# Minibinder variants against a gamma-glutamylcyclotransferase family protein

The target is a gamma-glutamylcyclotransferase family protein from Erysipelotrichales.

Target sequence: MKLFVYGSLRRGLYNYELYLKGKSQFIGYGYVIGELYALKERAYPALLPGNSRILGEIYEVDEAVARAIDVLEEYVPGSSENEYEKIFTRILDEQGRLLDTLPVYWYHVEKPGNRELLDSIIQEHDFTAYCNANRK

Starting binder sequence: MSPTERRKARLTVELRPLAGALSAAMSKHGAFSDEAERARRPFNPVVREMLEVGTPEDMMAAVADHPDVLK

Folding the sequences together gives this model.
């Protein structure tokens, strides 16, 4: 199955090494239309509705890897307590054409406490670029 | 207990203080600070080993006080 990742699971970041490297196939880059936010005191971002082109990566994974990622995201289907909601989302190419419709983890901003964690907009629209710019 | 279960138990005990240190560093100094980076260096290899010998659920249970350090 295919996943679109835009946060800590992207190549060069911590969770790629733990969950995807050697356990997945990189398919290519893609974009979702939204807005990417930093979170206070967290090393991972939040994707919310918006109008920016947010860069991400598409991976082919098996069910075991997909399940491990759900556990990482603390996602339980149908739970009101999810920090992120897994929603099938249109993935676009660089020209804005539809590539695929894939599961994406959207920030559950209505969960109590989640709105207060929102920090600045990630102006790069690319979490890897943001992390590289903010490392010292 | 089996050898695998003993290994998981030791990794669980080892992981708890490392997760706490990383969480504290991120809270006090920022998630991308040098202090958080230094705390993540000993944390990452233990996480990697836990994923080899256990399940994702075993990992989440081991860091239950600070689940944010894994995301």
């Amino acid at each position: 199955m295919k996943l679109f990742v835009y946060g800590s699971l992207r190549r060069g970041l911590y969770n790629y090494e733990l969950y995807l490297k050697g356990k997945s196939q990189f398919i290519g880059y893609g974009y979702v239309i939204g807005e990417l936010y930093a979170l206070k005191e967290r090393a991972y971002p939040a994707l919310l509705p918006g109008n920016s082109r947010i860069l991400g990566e598409i991976y082919e994974v098996d069910e075991a890897v997909a399940r491990a990622i759900d556990v990482l995201e603390e996602y339980v289907p149908g739970s009101s307590e999810n920090e992120y909601e897994k929603i099938f989302t249109r993935i676009l190419d660089e020209q804005g054409r539809l590539l695929d419709t894939l599961p994406v983890y959207w920030y559950h901003v209505e969960k109590p406490g989640n709105r207060e964690l929102l920090d600045s907009i990630i102006q790069e629209h690319d979490f890897t670029a943001y992390c590289n710019a903010n490392r010292k | 207990m089996s050898p695998t279960e003993r290994r998981k138990a030791r990794l669980t005990v080892e992981l708890r203080p490392l997760a706490g240190a990383l969480s504290a560093a991120m809270s006090k100094h920022g998630a991308f600070s040098d202090e958080a980076e230094r705390a993540r260096r000993p944390f990452n290899p233990v996480v990697r080993e836990m994923l080899e010998v256990g399940t994702p659920e075993d990992m989440m249970a081991a860091v239950a006080d600070h689940p944010d350090v894994l995301k």

All structures and mutational effects here come from computation, and none was measured in an experiment.

## 1. F43W

F43W, in the binder's second helix, is computed to be unfavorable relative to the starting design, which remains the parent. F43 has no stable contact with the target, yet with tryptophan there the complex can no longer be placed reliably. The larger ring may disturb the binder's own packing or crowd the interface.

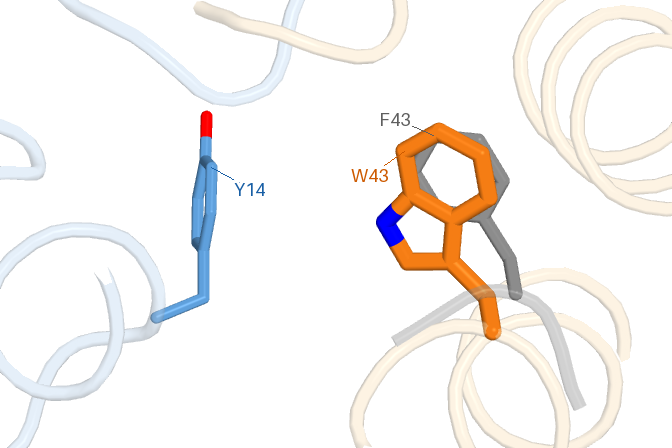
Binder mutation F43W beside target Y14, with the old side chain in gray, the new one in orange and the target in blue. Here and below, any dashes link polar atoms that lie close in one sampled model; a bond that most other predictions lack is treated as absent in the text.

## 2. F43N

At the same position, F43N leaves predicted affinity about unchanged and is not kept. Like phenylalanine, asparagine makes no lasting target contact. Elsewhere, binder K71 trades target E73 for L72, binder L51 leaves target L18, and binder M60 leaves target E74. Since a small polar residue is tolerated, the trouble with tryptophan was probably its bulk.

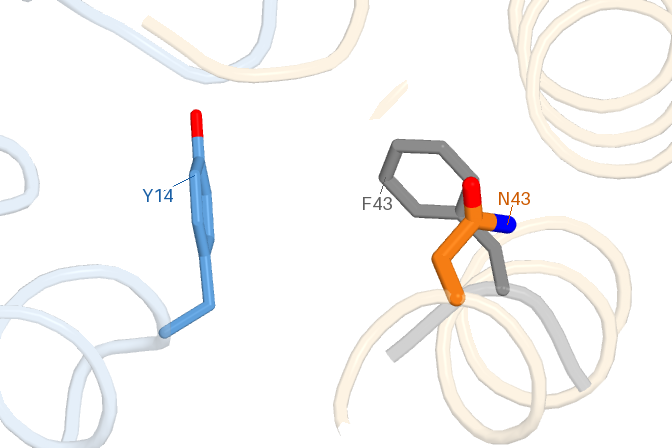
Binder mutation F43N, shown with target Y14.

## 3. R48V

R48V, further along helix 2, underperforms the parent in silico. Binder R48 lies against target L18, whereas the valine variant has no dependable binding mode. Arginine's long aliphatic stem can cover a leucine while its charge stays in water. Valine is shorter and less suited to a helix, and either difference could matter.

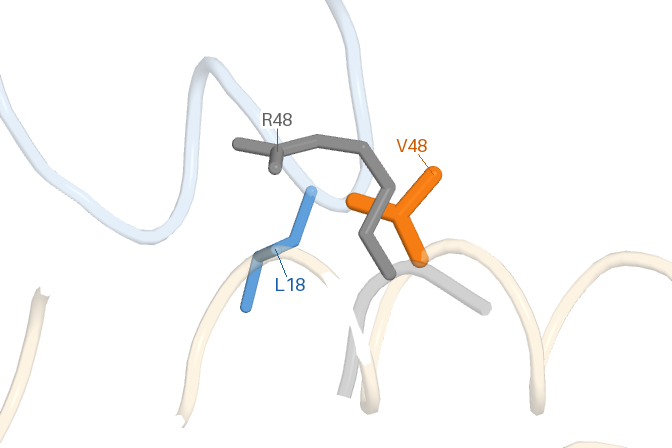
Binder mutation R48V next to target L18.

## 4. S27K

S27K, in helix 1, brings a large predicted gain, and this variant becomes the parent. Serine's hydrogen bond to target E41 gives way to a lysine lying along that glutamate. At the binder's C-terminus, K71 picks up packing with target Y84 and loses it with E74. The likely benefit is that lysine offers more contact surface and a complementary charge near E41, although no salt bridge is modelled there.

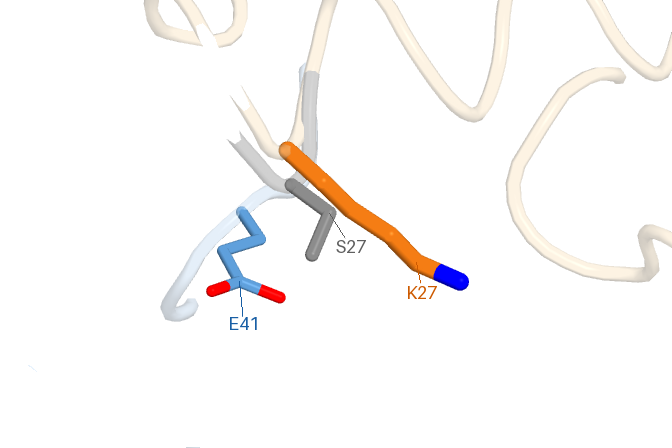
Binder mutation S27K with target E41.

## 5. F32W and K71I

Combining the loop mutations F32W and K71I gives a large predicted loss. In the parent, binder F32 nestles among target A43, F127, Y130, C131 and N134. Binder K71 hydrogen bonds to target S8, N15 and the L72 backbone, rests against residues including Y44 and Y84, and forms salt bridges with E74 and E83.

The double mutant cannot be positioned with confidence. Tryptophan may overfill the phenylalanine site, and isoleucine cannot form salt bridges, but this variant does not separate the two effects.

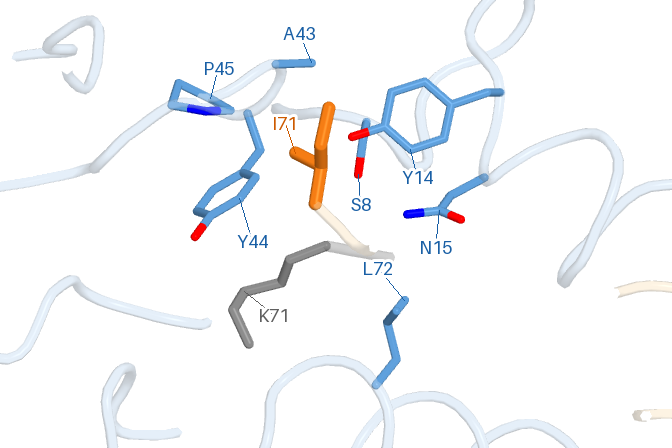
Binder mutation K71I, with the variant overlaid on the parent's pose, among target S8, Y14, N15, A43, Y44, P45 and L72.

## 6. E57L

Predicted affinity decreases with E57L in helix 3. The parent's glutamate only grazes target V71, and leucine makes fuller contact with it. Meanwhile, binder K71 gains contact with target L72 but loses its salt bridge to E83. That distant change may outweigh the new hydrophobic pairing, so a better-looking local contact is not enough to judge a mutation.

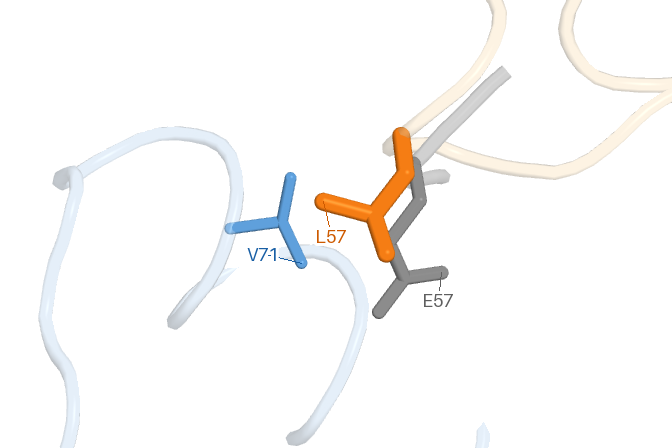
Binder mutation E57L beside target V71.

## 7. K27G

K27G, back in helix 1, is computed to be strongly unfavorable. Where lysine lay along target E41, glycine hardly reaches it. Losing the side chain removes both contact surface and positive charge, and glycine's flexibility may also loosen the helix.

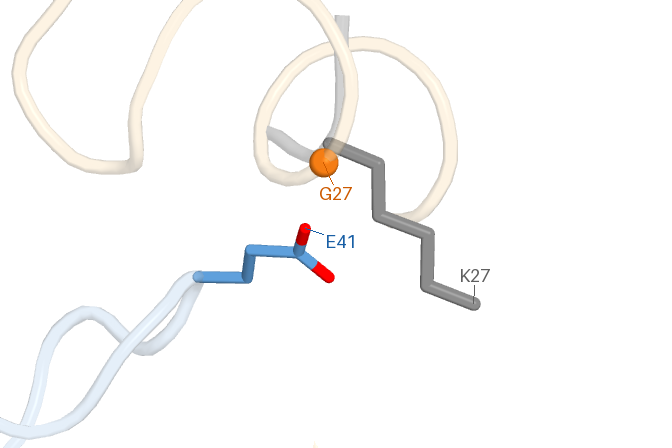
Binder mutation K27G, shown with target E41.

## 8. L51V

The helix 2 mutation L51V underperforms by a wide margin in silico. Binder L51 sits against target L18 and Y19, while valine merely brushes L18 and K23. Binder F32 also loses target F127 and binder R40 loses target Y14, although binder K71 regains packing with target E74. Leucine's extra reach seems to help seat the whole binder, which would explain why so conservative a change spreads so far.

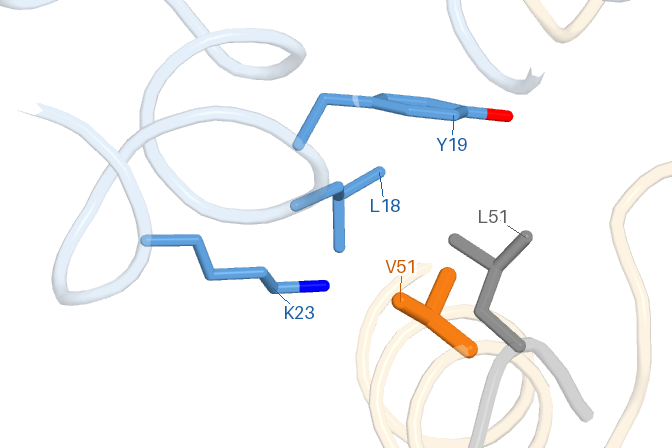
Binder mutation L51V with target L18, Y19 and K23.

## 9. R40L

With R40L, also in helix 2, predicted affinity decreases sharply. Binder R40 leans on target Y14, and the leucine variant yields no trustworthy model of the complex. Arginine can meet an aromatic ring with both its long stem and its flat, charged head, a combination that leucine probably cannot replace.

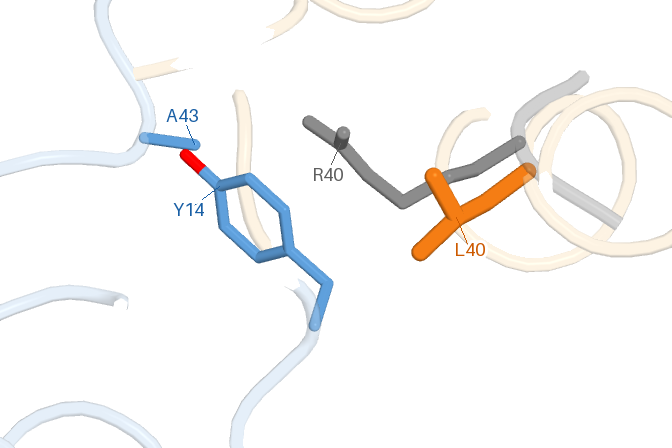
Binder mutation R40L near target Y14 and A43.

## 10. K71W

K71W, at the end of the binder's C-terminal loop, is a large predicted loss. Lysine fits against target Y44 and Y84 while pairing with E74 and E83, but with tryptophan the binder's placement becomes uncertain. A broad, neutral ring appears to be a poor substitute for a slender cation in this acidic site.

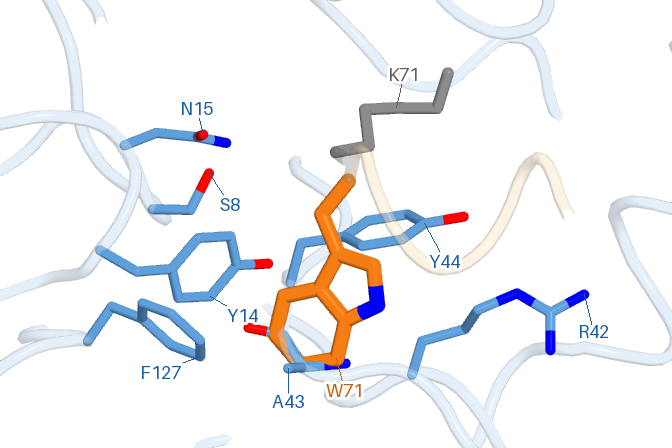
Binder mutation K71W, with the variant superimposed on the parent's pose, among target S8, Y14, N15, R42, A43, Y44 and F127.

## 11. N44D

N44D, in helix 2, is computed to be favorable and joins S27K in the parent. Asparagine and aspartate both make only glancing contact with target Y14 and L18, so the contacts do not explain the gain. One possibility is that the new negative charge steadies binder R40 and R48, each about a helical turn away.

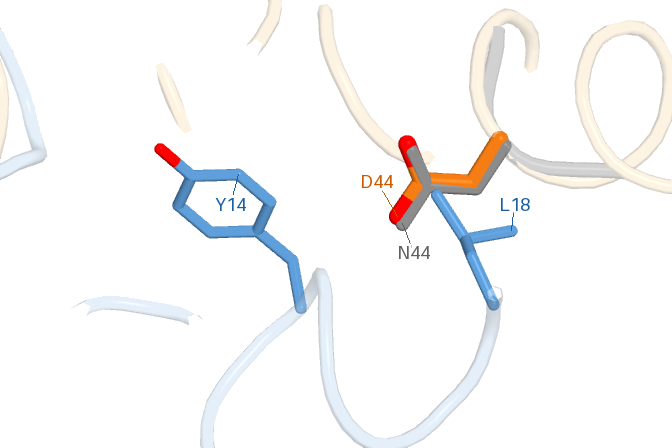
Binder mutation N44D beside target Y14 and L18.

## 12. K71M

At the C-terminus, K71M greatly underperforms the new parent in silico. Methionine preserves much of what lysine does, including backbone hydrogen bonds to target S8 and Y14 and packing with Y44, E73 and Y84. It even adds a backbone hydrogen bond to target N15, and binder L51 gains contact with target L18.

What disappears is the salt bridge to target E74 and the contact with E83. Because methionine resembles lysine in shape, this is good evidence that the positive charge matters.

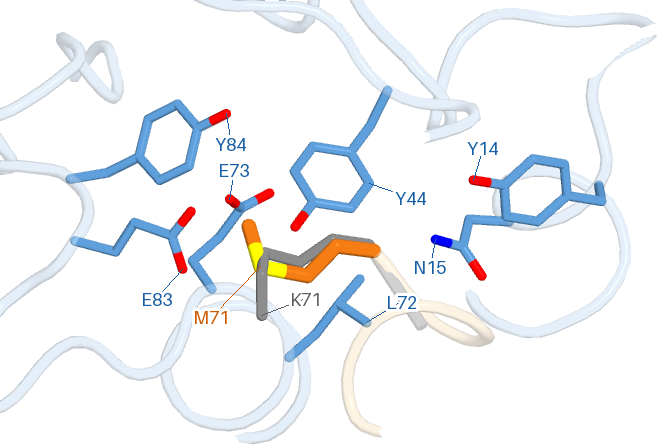
Binder mutation K71M among target Y14, N15, Y44, L72, E73, E83 and Y84.

## 13. M26Q and M59L

Predicted affinity increases greatly with M26Q in helix 1 and M59L in helix 3, and both are carried forward. Binder M26 skims target E41 and A43, and glutamine extends that light contact to R42. Binder M59 has no persistent target contact, while leucine just reaches target Y19.

The clearer change is at binder D68, which gains a salt bridge to target R42 and contact with Y44. The pair may act indirectly by adjusting how the binder sits, and neither mutation can be credited alone.

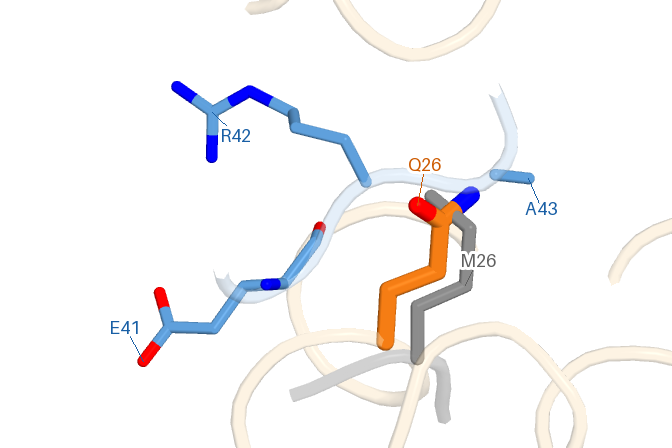
Binder mutation M26Q with target E41, R42 and A43.

## 14. R40F and R48T

Together, R40F and R48T in helix 2 are computed to be highly unfavorable. The parent's R40 and R48 rest on target Y14 and L18 respectively, and without them no reliable bound arrangement emerges. This agrees with R40L and R48V in suggesting that long side chains suit both sites, though the share of each mutation is unknown.

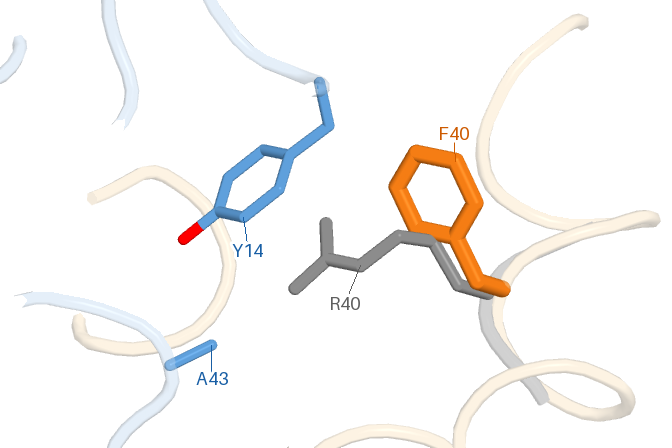
Binder mutation R40F near target Y14 and A43.

## 15. R48I

R48I alone gives a predicted loss. Isoleucine still meets target L18 from helix 2, but binder D68 loses its salt bridge to target R42 and its contact with Y44, and binder K71 slips off target E73. Covering L18 is apparently not sufficient. Valine, threonine and isoleucine are all uncharged and beta-branched, so arginine's advantage could lie in charge, length or helix preference.

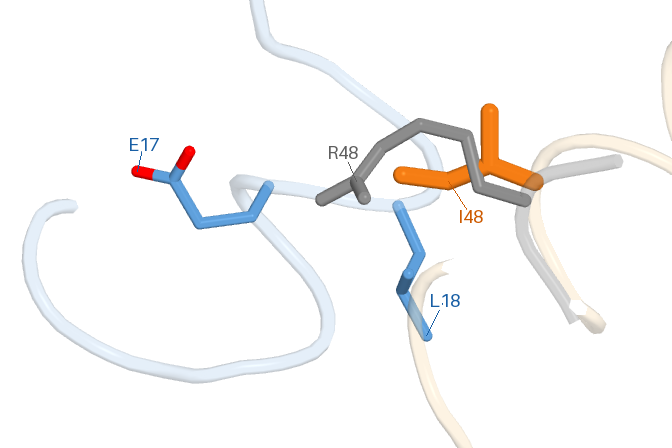
Binder mutation R48I beside target E17 and L18.

## 16. F32N and K71E

The variant with the loop mutations F32N and K71E shows a steep decrease in predicted affinity. Binder N32 keeps only target N134, giving up A43, F127, Y130 and C131. Binder E71 hydrogen bonds to target S8 and N15, but it loses the E74 salt bridge and puts a negative charge close to E73.

Nearby, binder D68 loses its salt bridge to target R42 and its contact with Y44, and binder L70 loses its backbone hydrogen bond to target N15. Lost hydrophobic packing and charge repulsion are both plausible causes.

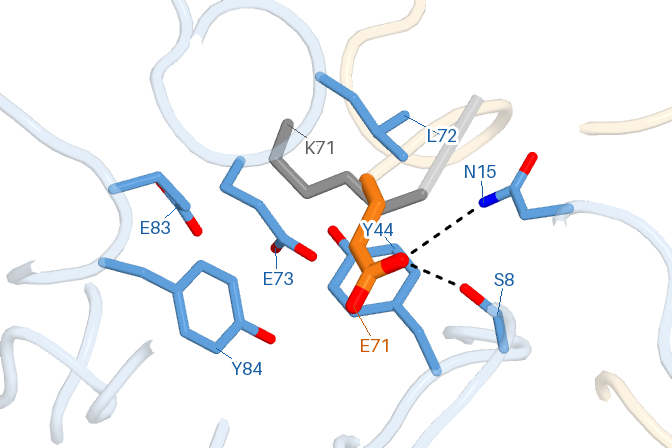
Binder mutation K71E among target S8, N15, Y44, L72, E73, E83 and Y84.

## 17. K27R

K27R in helix 1 is computed to be about neutral, so the parent keeps lysine. Arginine lies against target E41 much as lysine does. Taken with serine and glycine, this suggests that the site prefers a long, positive side chain and cares little about the shape of its tip.

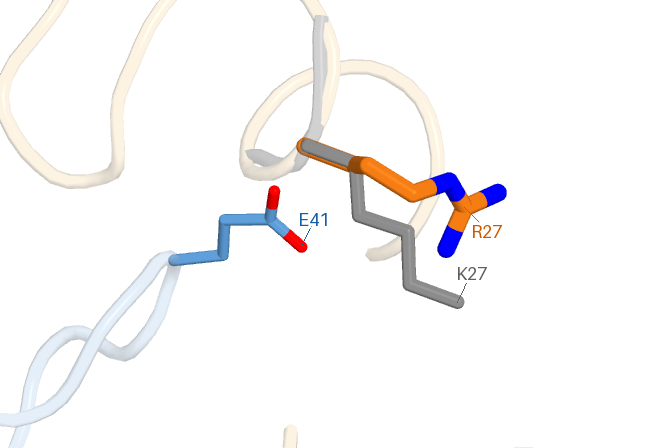
Binder mutation K27R with target E41.

## 18. Q26K and D44N

Pairing Q26K in helix 1 with D44N in helix 2 underperforms in silico, and neither is kept. Binder K26 retains faint contact with target E41 but no longer with R42 or A43. Binder D44 sits against target L18 in this parent, whereas asparagine only brushes Y14 and L18. Binder D68 again loses its salt bridge to target R42 and its contact with Y44. Undoing the favorable N44D probably contributes, but the effect of Q26K is not isolated.

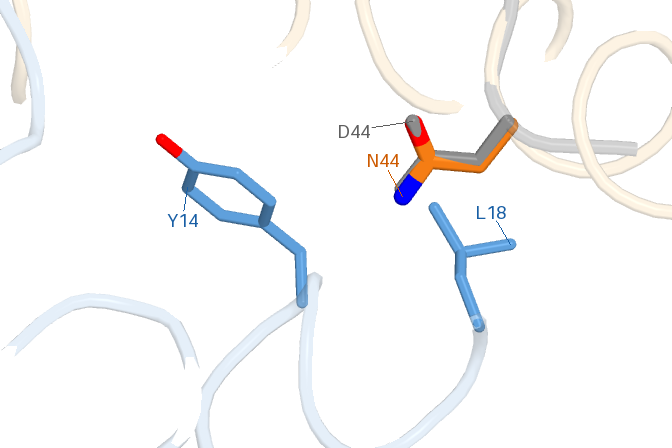
Binder mutation D44N beside target Y14 and L18.

## The best design and what the predictions favor

The best design is variant 13, which carries M26Q, S27K, N44D and M59L. It far outperforms the start in silico, and its interface is modelled with confidence.

Final binder sequence: MSPTERRKARLTVELRPLAGALSAAQKKHGAFSDEAERARRPFDPVVREMLEVGTPEDLMAAVADHPDVLK

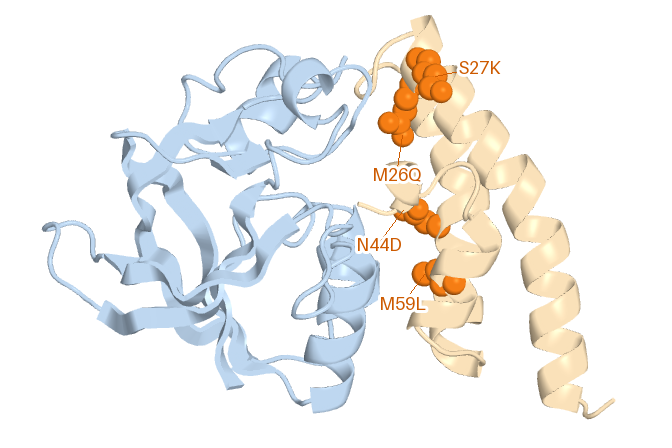
The whole final complex, with the target in pale blue, the binder in pale orange and the side chains that differ from the start as orange spheres.

The predictions favor positive side chains facing the target's acidic loops. Binder position 71 does best with lysine, which pairs with target E74 and lies against Y44 and Y84 while its backbone bonds to S8, Y14 and N15. Binder position 27 favors lysine or arginine against target E41. The salt bridge from binder D68 to target R42 also accompanies the best result.

Along binder helix 2, the models favor reach: R40 on target Y14, R48 on target L18 and L51 on target Y19, with aspartate preferred to asparagine at binder position 44. Binder F32 covers the patch around target F127 and Y130 and looks worth keeping, although it was never changed alone. Binder Q26 and L59 are supported as a pair.

The predictions argue against neutral or acidic residues at binder position 71, small ones at 27, leucine at 40 or 57, beta-branched ones at 48 or 51, and tryptophan at 43.